Researcher: The target is a CheW-like domain-containing protein from Rhodanobacteraceae.

Target sequence: MNTASPRTRMPPVEATDQSWLVFALAGQRYAAPLAQVGEVLRDGELTPVPGAAPDLLGIRHLRGQIVPVMDGRRRLDLAQQPPADAASIRVVMLQVAGQTVGFRVDAIGELIHPAADAIEPPPAGRGPRTGDPVKGVVPVDGGFVALLDVARLCRVPGEA

Starting minibinder: SSELRKLLAKYKDPKYLMQAIVMFMIQTNSPEVRKELFEIAEEAAEKYGMNEQLEFLRKHFGQ

Computed backbone of the complex, before any changes:
Amino acid sequence: MNTASPRTRMPPVEATDQSWLVFALAGQRYAAPLAQVGEVLRDGELTPVPGAAPDLLGIRHLRGQIVPVMDGRRRLDLAQQPPADAASIRVVMLQVAGQTVGFRVDAIGELIHPAADAIEPPPAGRGPRTGDPVKGVVPVDGGFVALLDVARLCRVPGEA
Amino acid sequence: SSELRKLLAKYKDPKYLMQAIVMFMIQTNSPEVRKELFEIAEEAAEKYGMNEQLEFLRKHFGQ
């Protein structure tokens, strides 16, 4: 594990850019920067927002604040079938520009710490040029983890 | 009118306009911004028939 000199080790203060929380959506693995994850809650009751776009599931009250909760599958254009294990559903509280947005996912996975040179460009049709929230991919055992740009993930659709 | 009205004018579809209003209501601590958001929502309710949506906003973000 510690085979390199101290100068080649990543500093602890930069763990926020190196650590990613993995979660599952529709059999695919995605991740958000751990520094932008507040807390992870079980799925819970939401107040629907009438007339809003379907990717906004609703709002919930959390410690005196109103928090919007987004549907992760809809936000990433994934299959809308319910997950096989409803008990695994979580809401990941994402921090963006000083605000909290809940992001409902099928299940929480592990933390990963990819080296910068292990991050590959997003697949064709994904990435910042298309406005897609996937900013890169990391090979892992048995597949890939898609790394998300949280600000782009939480943007209201229909803005130019 | 303000920069907020310019920003929200980009949402021509009422459902995305409503979503944007909710997101801005959640973000702001400014009573002035909240008042302007309610004015925009009232105008949208008259224009698009979004009275249920306006009542939702009053219930959850009203003073």

Modeller: All structures and binding effects here are predictions from modelled interfaces, not measurements.

Researcher: What's the verdict on His60Arg in the binder?

Modeller: Unfavourable, with weaker predicted binding. His60, in the binder's fourth helix, rests against target Ile59. The mutant has no reliable modelled placement, so I can only infer that a long, charged side chain suits this hydrophobic spot less well.

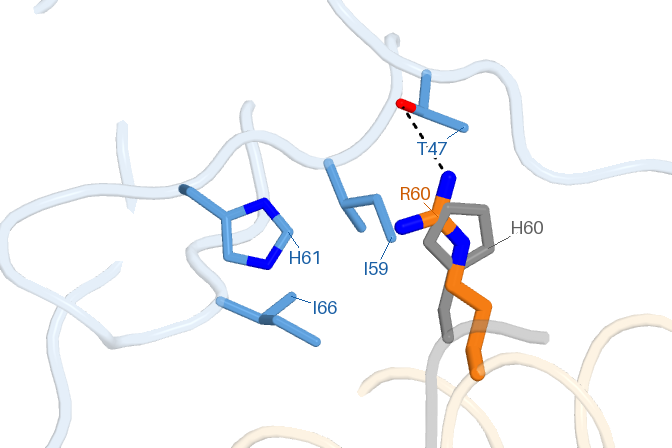
His60Arg near target Ile59 and Ile66, with the old side chain gray, the new one orange and target residues blue. These views use one predicted model apiece and draw its polar contacts as dashes; only those that persist from model to model count as bonds in the text.

Researcher: Would Phe56Asn outcompete the parent sequence for the target?

Modeller: No, it is predicted to lose. Binder Phe56, also in the fourth helix, covers target Val49, Pro50 and Ile59. The mutant's binding position is uncertain, but small, polar asparagine probably cannot cover that nonpolar patch.

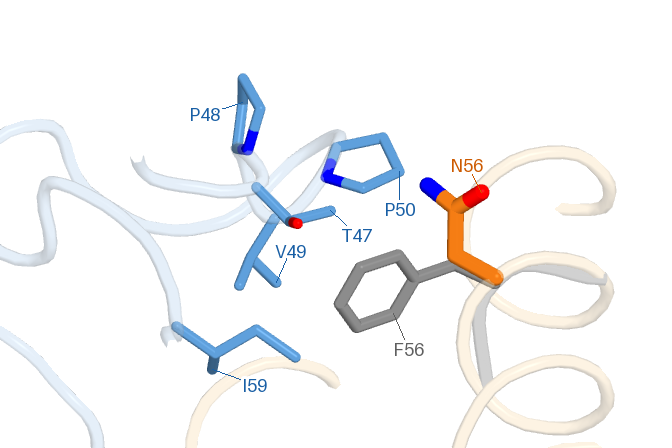
Phe56Asn overlaid on the parent's pose, beside target Val49, Pro50 and Ile59.

Researcher: I'm deciding whether to order Lys6Arg. Does it bind better or worse than the parent?

Modeller: Neither, the prediction is about the same. Neither side chain at this position in the binder's first helix holds a lasting target contact. A backbone hydrogen bond appears between binder Lys15 and target Ala53, without evident benefit.

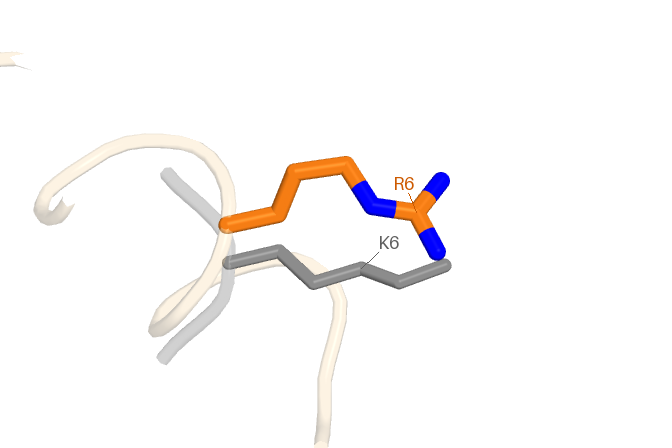
Lys6Arg, with no target residue near enough to draw.

Researcher: Does Lys10Gln with Ile26Tyr retain, exceed or fall short of the parent's binding?

Modeller: It is predicted to fall short. Binder Lys10 only grazes target Gly158, whereas Ile26, in the second helix, sits against target Ile66 and Pro68. Tyrosine may be too bulky there, but the mutant cannot be placed reliably and either substitution could contribute.

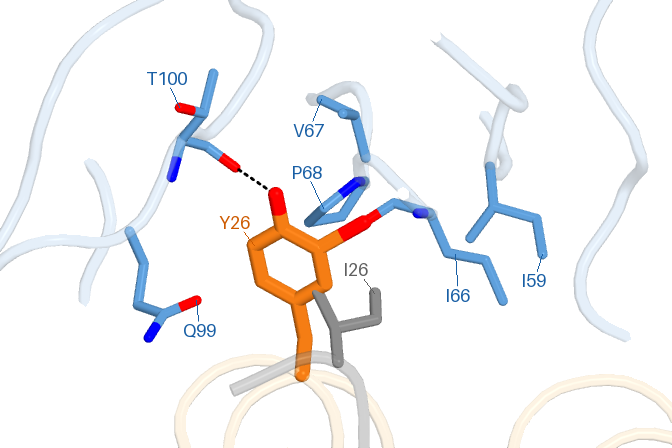
Ile26Tyr near target Ile66, Pro68 and Gln99.

Researcher: What's the verdict on Gln53Pro?

Modeller: Strongly favourable: predicted binding improves greatly, and this becomes the parent sequence. Gln53, in the binder's fourth helix, touches target Pro50 and Gly51; proline keeps only the Pro50 contact. Meanwhile, binder Met18 gains contacts with target Gly51 and Ala52, and binder Lys15 forms the backbone bond to target Ala53. A compact, rigid proline may let the second helix settle against this target loop.

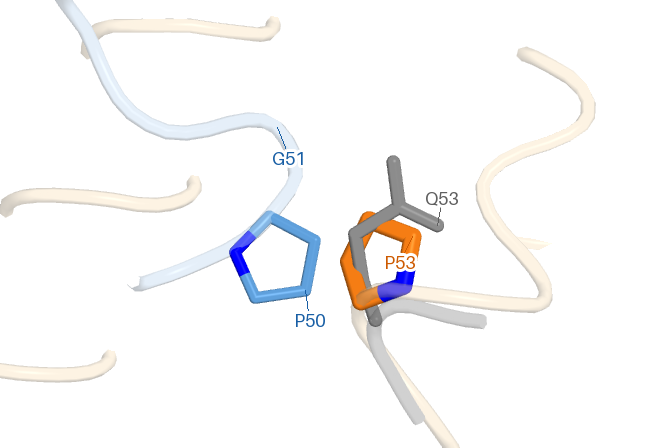
Gln53Pro beside target Pro50 and Gly51.

Researcher: Would Met18Thr with Phe24Lys outcompete that new parent?

Modeller: Yes, it is predicted to, and both substitutions carry forward. Both lie in the binder's second helix. Thr18 keeps methionine's contacts with target Gly51 and Ala52, while neither residue at 24 steadily touches the target. Binder Pro53 loosens from target Pro50. The contacts don't explain the gain, and neither substitution can take sole credit.

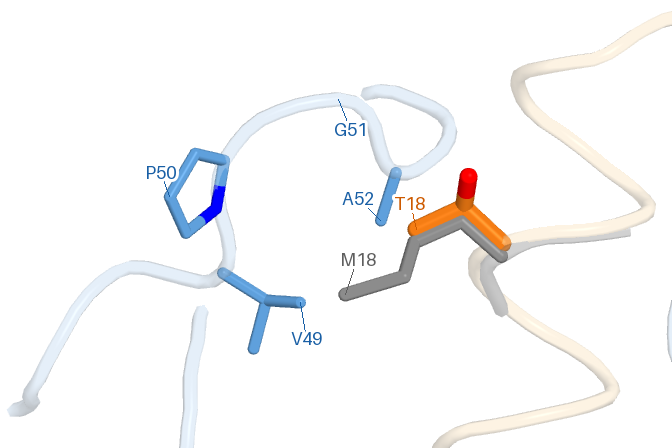
Met18Thr beside target Val49, Pro50, Gly51 and Ala52.

Researcher: Should I expect better or worse binding from Thr18Phe with Pro53Gln?

Modeller: Much worse, by prediction. Binder Phe18 gives up target Gly51 and Ala52 and merely brushes Val49 and Pro50. Binder Gln53 hydrogen-bonds to the backbone of target Pro50, but binder Lys15 loses its hold on target Ala53. The ring may crowd the loop, though undoing the helpful proline could also account for the drop.

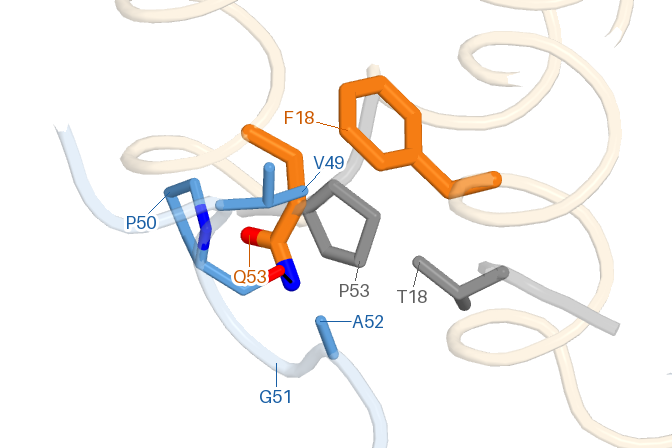
Thr18Phe and Pro53Gln along the target loop from Val49 to Ala52.

Researcher: Does Tyr11Ile with Gln19Ile retain, exceed or fall short of the parent's binding?

Modeller: It exceeds it in the predictions and becomes the parent. At binder loop position 11, isoleucine keeps target Gly158 and Glu159 but loses Val156. In the second helix, Gln19 touches target Leu56 and Val156, and Ile19 adds Ala52 and Ala53. Binder Tyr16 also gains a hydrogen bond to target Asp55, and binder Met23 reaches target Val101. A branched hydrocarbon plausibly suits the nonpolar pocket around 19, although its effect isn't isolated.

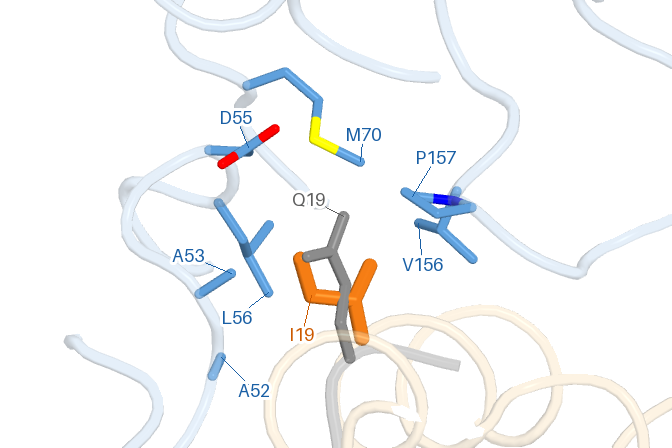
Gln19Ile among target Ala52, Ala53, Leu56 and Val156.

Researcher: What's the verdict on Thr18Glu with Phe61Leu?

Modeller: Very unfavourable, with far weaker predicted binding. Binder Glu18 keeps target Gly51 and Ala52 and adds Val49, while Leu61, in the fourth helix, still meets target Ile66. Binder Gln27 loses its hydrogen bond to the backbone of target Ala97, and binder Met50 leaves target Gly51. Placing a charge against an uncharged loop may be costly, as may losing the aromatic ring.

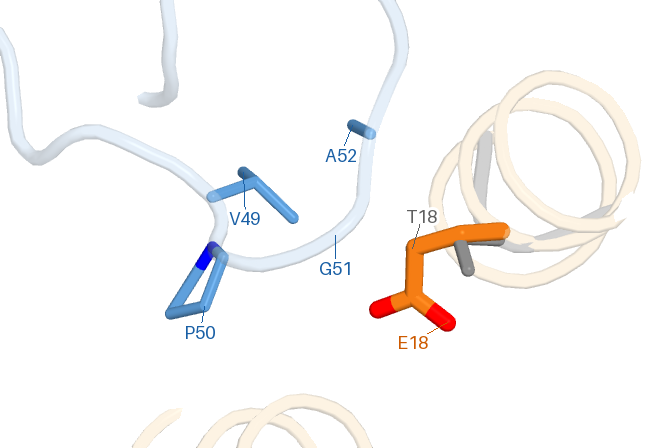
Thr18Glu against target Val49, Gly51 and Ala52.

Researcher: Would Ile19Leu with Glu52Phe outcompete the parent?

Modeller: No, the predictions have it losing. Binder Leu19 keeps target Leu56 and reaches Pro157, but loses Ala52, Ala53 and Val156. In the fourth helix, Glu52 just skims target Pro50, and phenylalanine finds no lasting partner. This suggests that shape matters at 19 as well as hydrophobicity, though Phe52 may share responsibility.

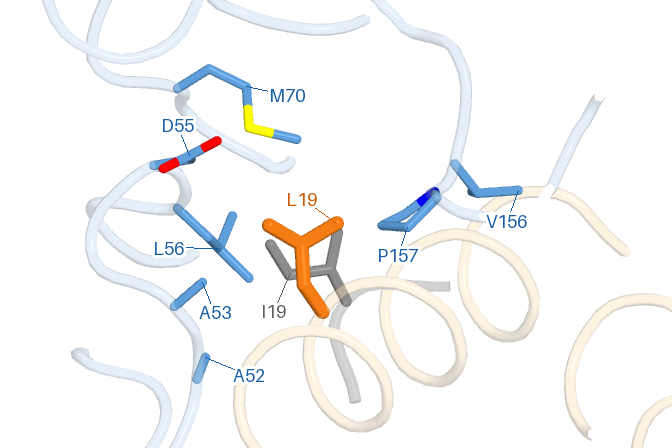
Ile19Leu near target Ala52, Ala53, Leu56, Val156 and Pro157.

Researcher: If I order Tyr16Phe, should it bind better or worse?

Modeller: Neither; predicted binding is about the same, so the parent stays. Both rings, in the binder's second helix, lie against target Ala53, Asp55, Val156 and Pro157. Only the hydrogen bond to Asp55 disappears, which suggests that the ring matters more than the hydroxyl.

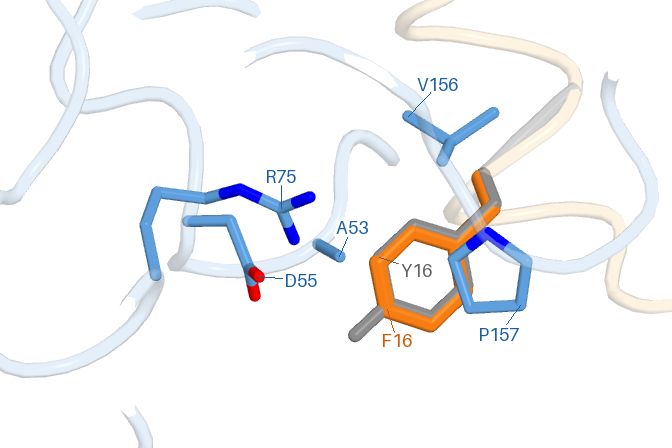
Tyr16Phe among target Ala53, Asp55, Val156 and Pro157.

Researcher: Does Lys15Val with Lys24Arg retain, exceed or fall short of the parent's binding?

Modeller: It is predicted to fall far short. Binder Val15 touches target Ala52 instead of Ala53, the backbone bond disappears, and binder Tyr16 loses target Ala53 and Asp55. Binder Arg24 forms a salt bridge with target Glu159, which lysine only brushes, but that doesn't rescue the mutant. Valine, a poor helix former, may shift this end of the second helix.

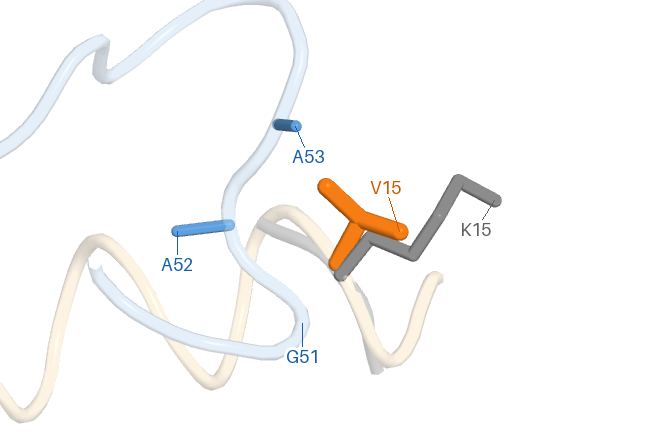
Lys15Val beside target Gly51, Ala52 and Ala53.

Researcher: What's the verdict on Lys15Leu with Tyr16Leu?

Modeller: Strongly unfavourable for predicted binding. Binder Leu15 also trades target Ala53, and the backbone bond, for Ala52. Leu16 keeps only target Pro157, and binder Ile19 loses target Ala53 and Val156. Leucine favours helices, so helix propensity cannot explain both mutants at 15. Their shared feature is a lost grip on target Ala53, probably compounded here by removing the ring.

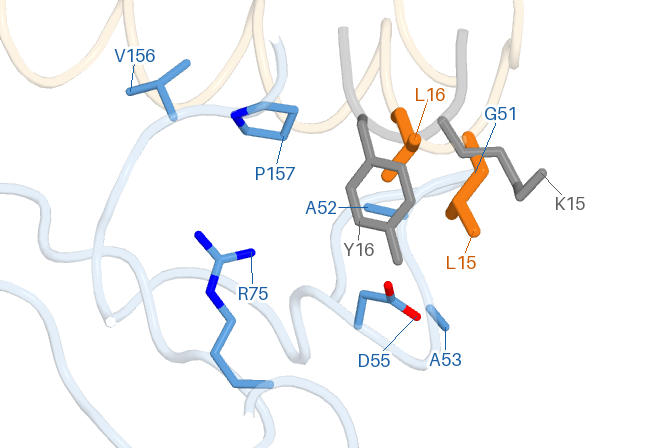
Lys15Leu and Tyr16Leu near target Ala52, Ala53, Asp55 and Pro157.

Researcher: Would Lys24Pro outcompete the parent?

Modeller: No, it is expected to lose badly. Binder Lys24 hardly engages target Glu159, so little direct contact is at stake. The mutant has no dependable modelled position; proline probably distorts the second helix, which carries much of the interface.

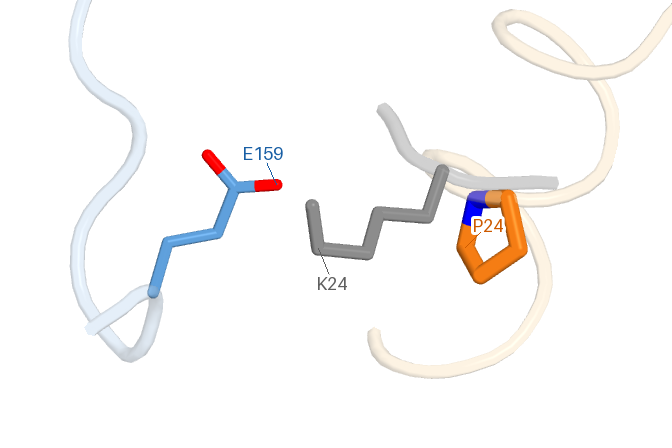
Lys24Pro near target Glu159.

Researcher: I'm considering Lys10Ala with Phe56Met. Is its binding better or worse?

Modeller: Worse; predicted binding drops. Binder Ala10 skims target Gly158 just as lysine does. Binder Met56 keeps target Val49 and Pro50 but loses Ile59. That is the likelier cause, and fits the asparagine result: this patch seems to need a broad hydrophobic face.

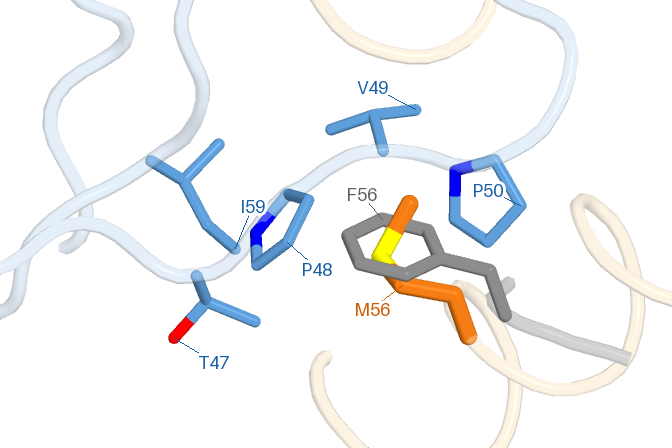
Phe56Met beside target Val49, Pro50 and Ile59.

Researcher: Does Lys10Arg retain, exceed or fall short of the parent's binding?

Modeller: It retains it in the predictions, and the parent stays. Both side chains in the binder's first helix carry a positive charge and make only glancing contact with target Gly158.

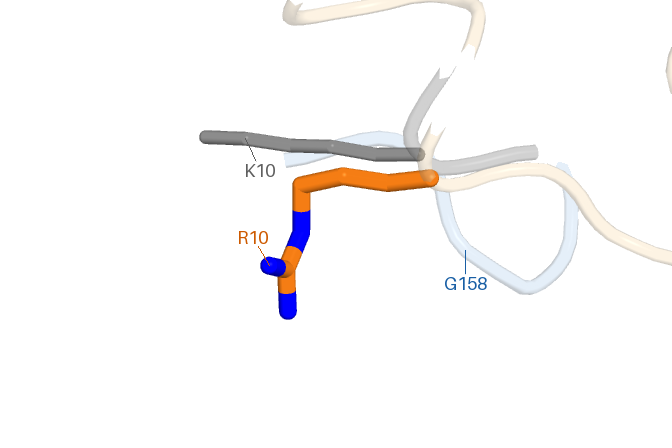
Lys10Arg near target Gly158.

Researcher: What's the verdict on Ile26Gln with Gln27Glu?

Modeller: Very unfavourable, with much weaker predicted binding. Binder Gln26 keeps target Pro68 and hydrogen-bonds to the backbone of Thr100, but loses Ile66. Binder Gln27 donates a hydrogen bond to the backbone of target Ala97 and rests on Gln99; charged glutamate cannot donate that bond and scarcely reaches either. Both losses could contribute.

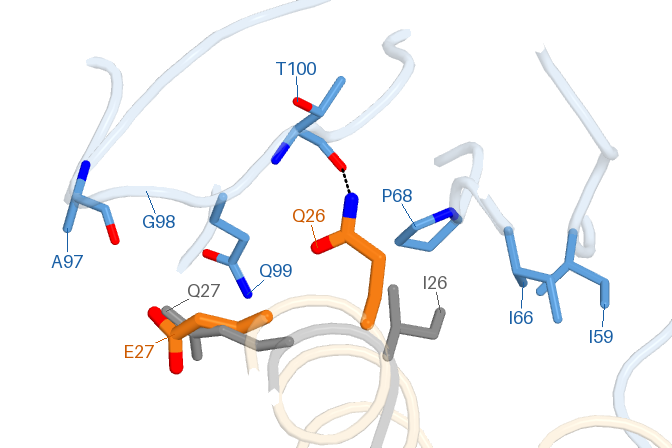
Ile26Gln and Gln27Glu near target Ile66, Pro68, Ala97, Gln99 and Thr100.

Researcher: Which sequence comes out best overall?

Modeller: The one carrying Tyr11Ile, Met18Thr, Gln19Ile, Phe24Lys and Gln53Pro. Its interface is modelled with confidence, and it is predicted to bind far better than the starting design.

Final sequence: SSELRKLLAKIKDPKYLTIAIVMKMIQTNSPEVRKELFEIAEEAAEKYGMNEPLEFLRKHFGQ

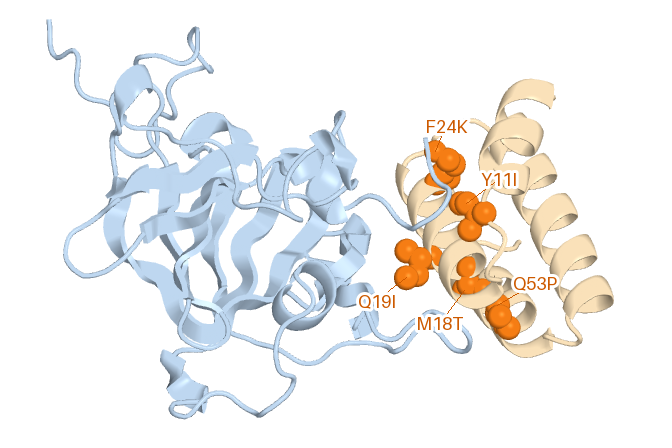
The final complex, with the target pale blue, the binder pale orange and side chains that differ from the start as orange spheres.

Researcher: What does this target want from a binder?

Modeller: The predictions favour close, mostly nonpolar packing from the binder's second and fourth helices. In the second, they favour an aromatic ring at 16 against target Ala53, Val156 and Pro157, and isoleucine at 19 against target Ala52, Ala53, Leu56 and Val156. Lys15 and a small, uncharged Thr18 hold the target loop from Gly51 to Ala53. Further along, binder Met23 and Ile26 cover the surface around target Pro68, and binder Gln27 bonds to the backbone of target Ala97. Several of these preferences rest on paired substitutions, and Met23 is never varied.

In the fourth helix, the predictions favour proline at 53, the clearest single gain, and phenylalanine at 56 across target Val49, Pro50 and Ile59. His60 and Phe61 are worth keeping. Binder positions 6 and 10 tolerate arginine.

They argue against proline within the second helix, a smaller or polar residue at 56 and arginine at 60. More tentatively, they disfavour valine or leucine at 15, a ring or charge at 18, tyrosine or glutamine at 26 and glutamate at 27. A new hydrogen bond or salt bridge does not appear to repay lost packing on this surface.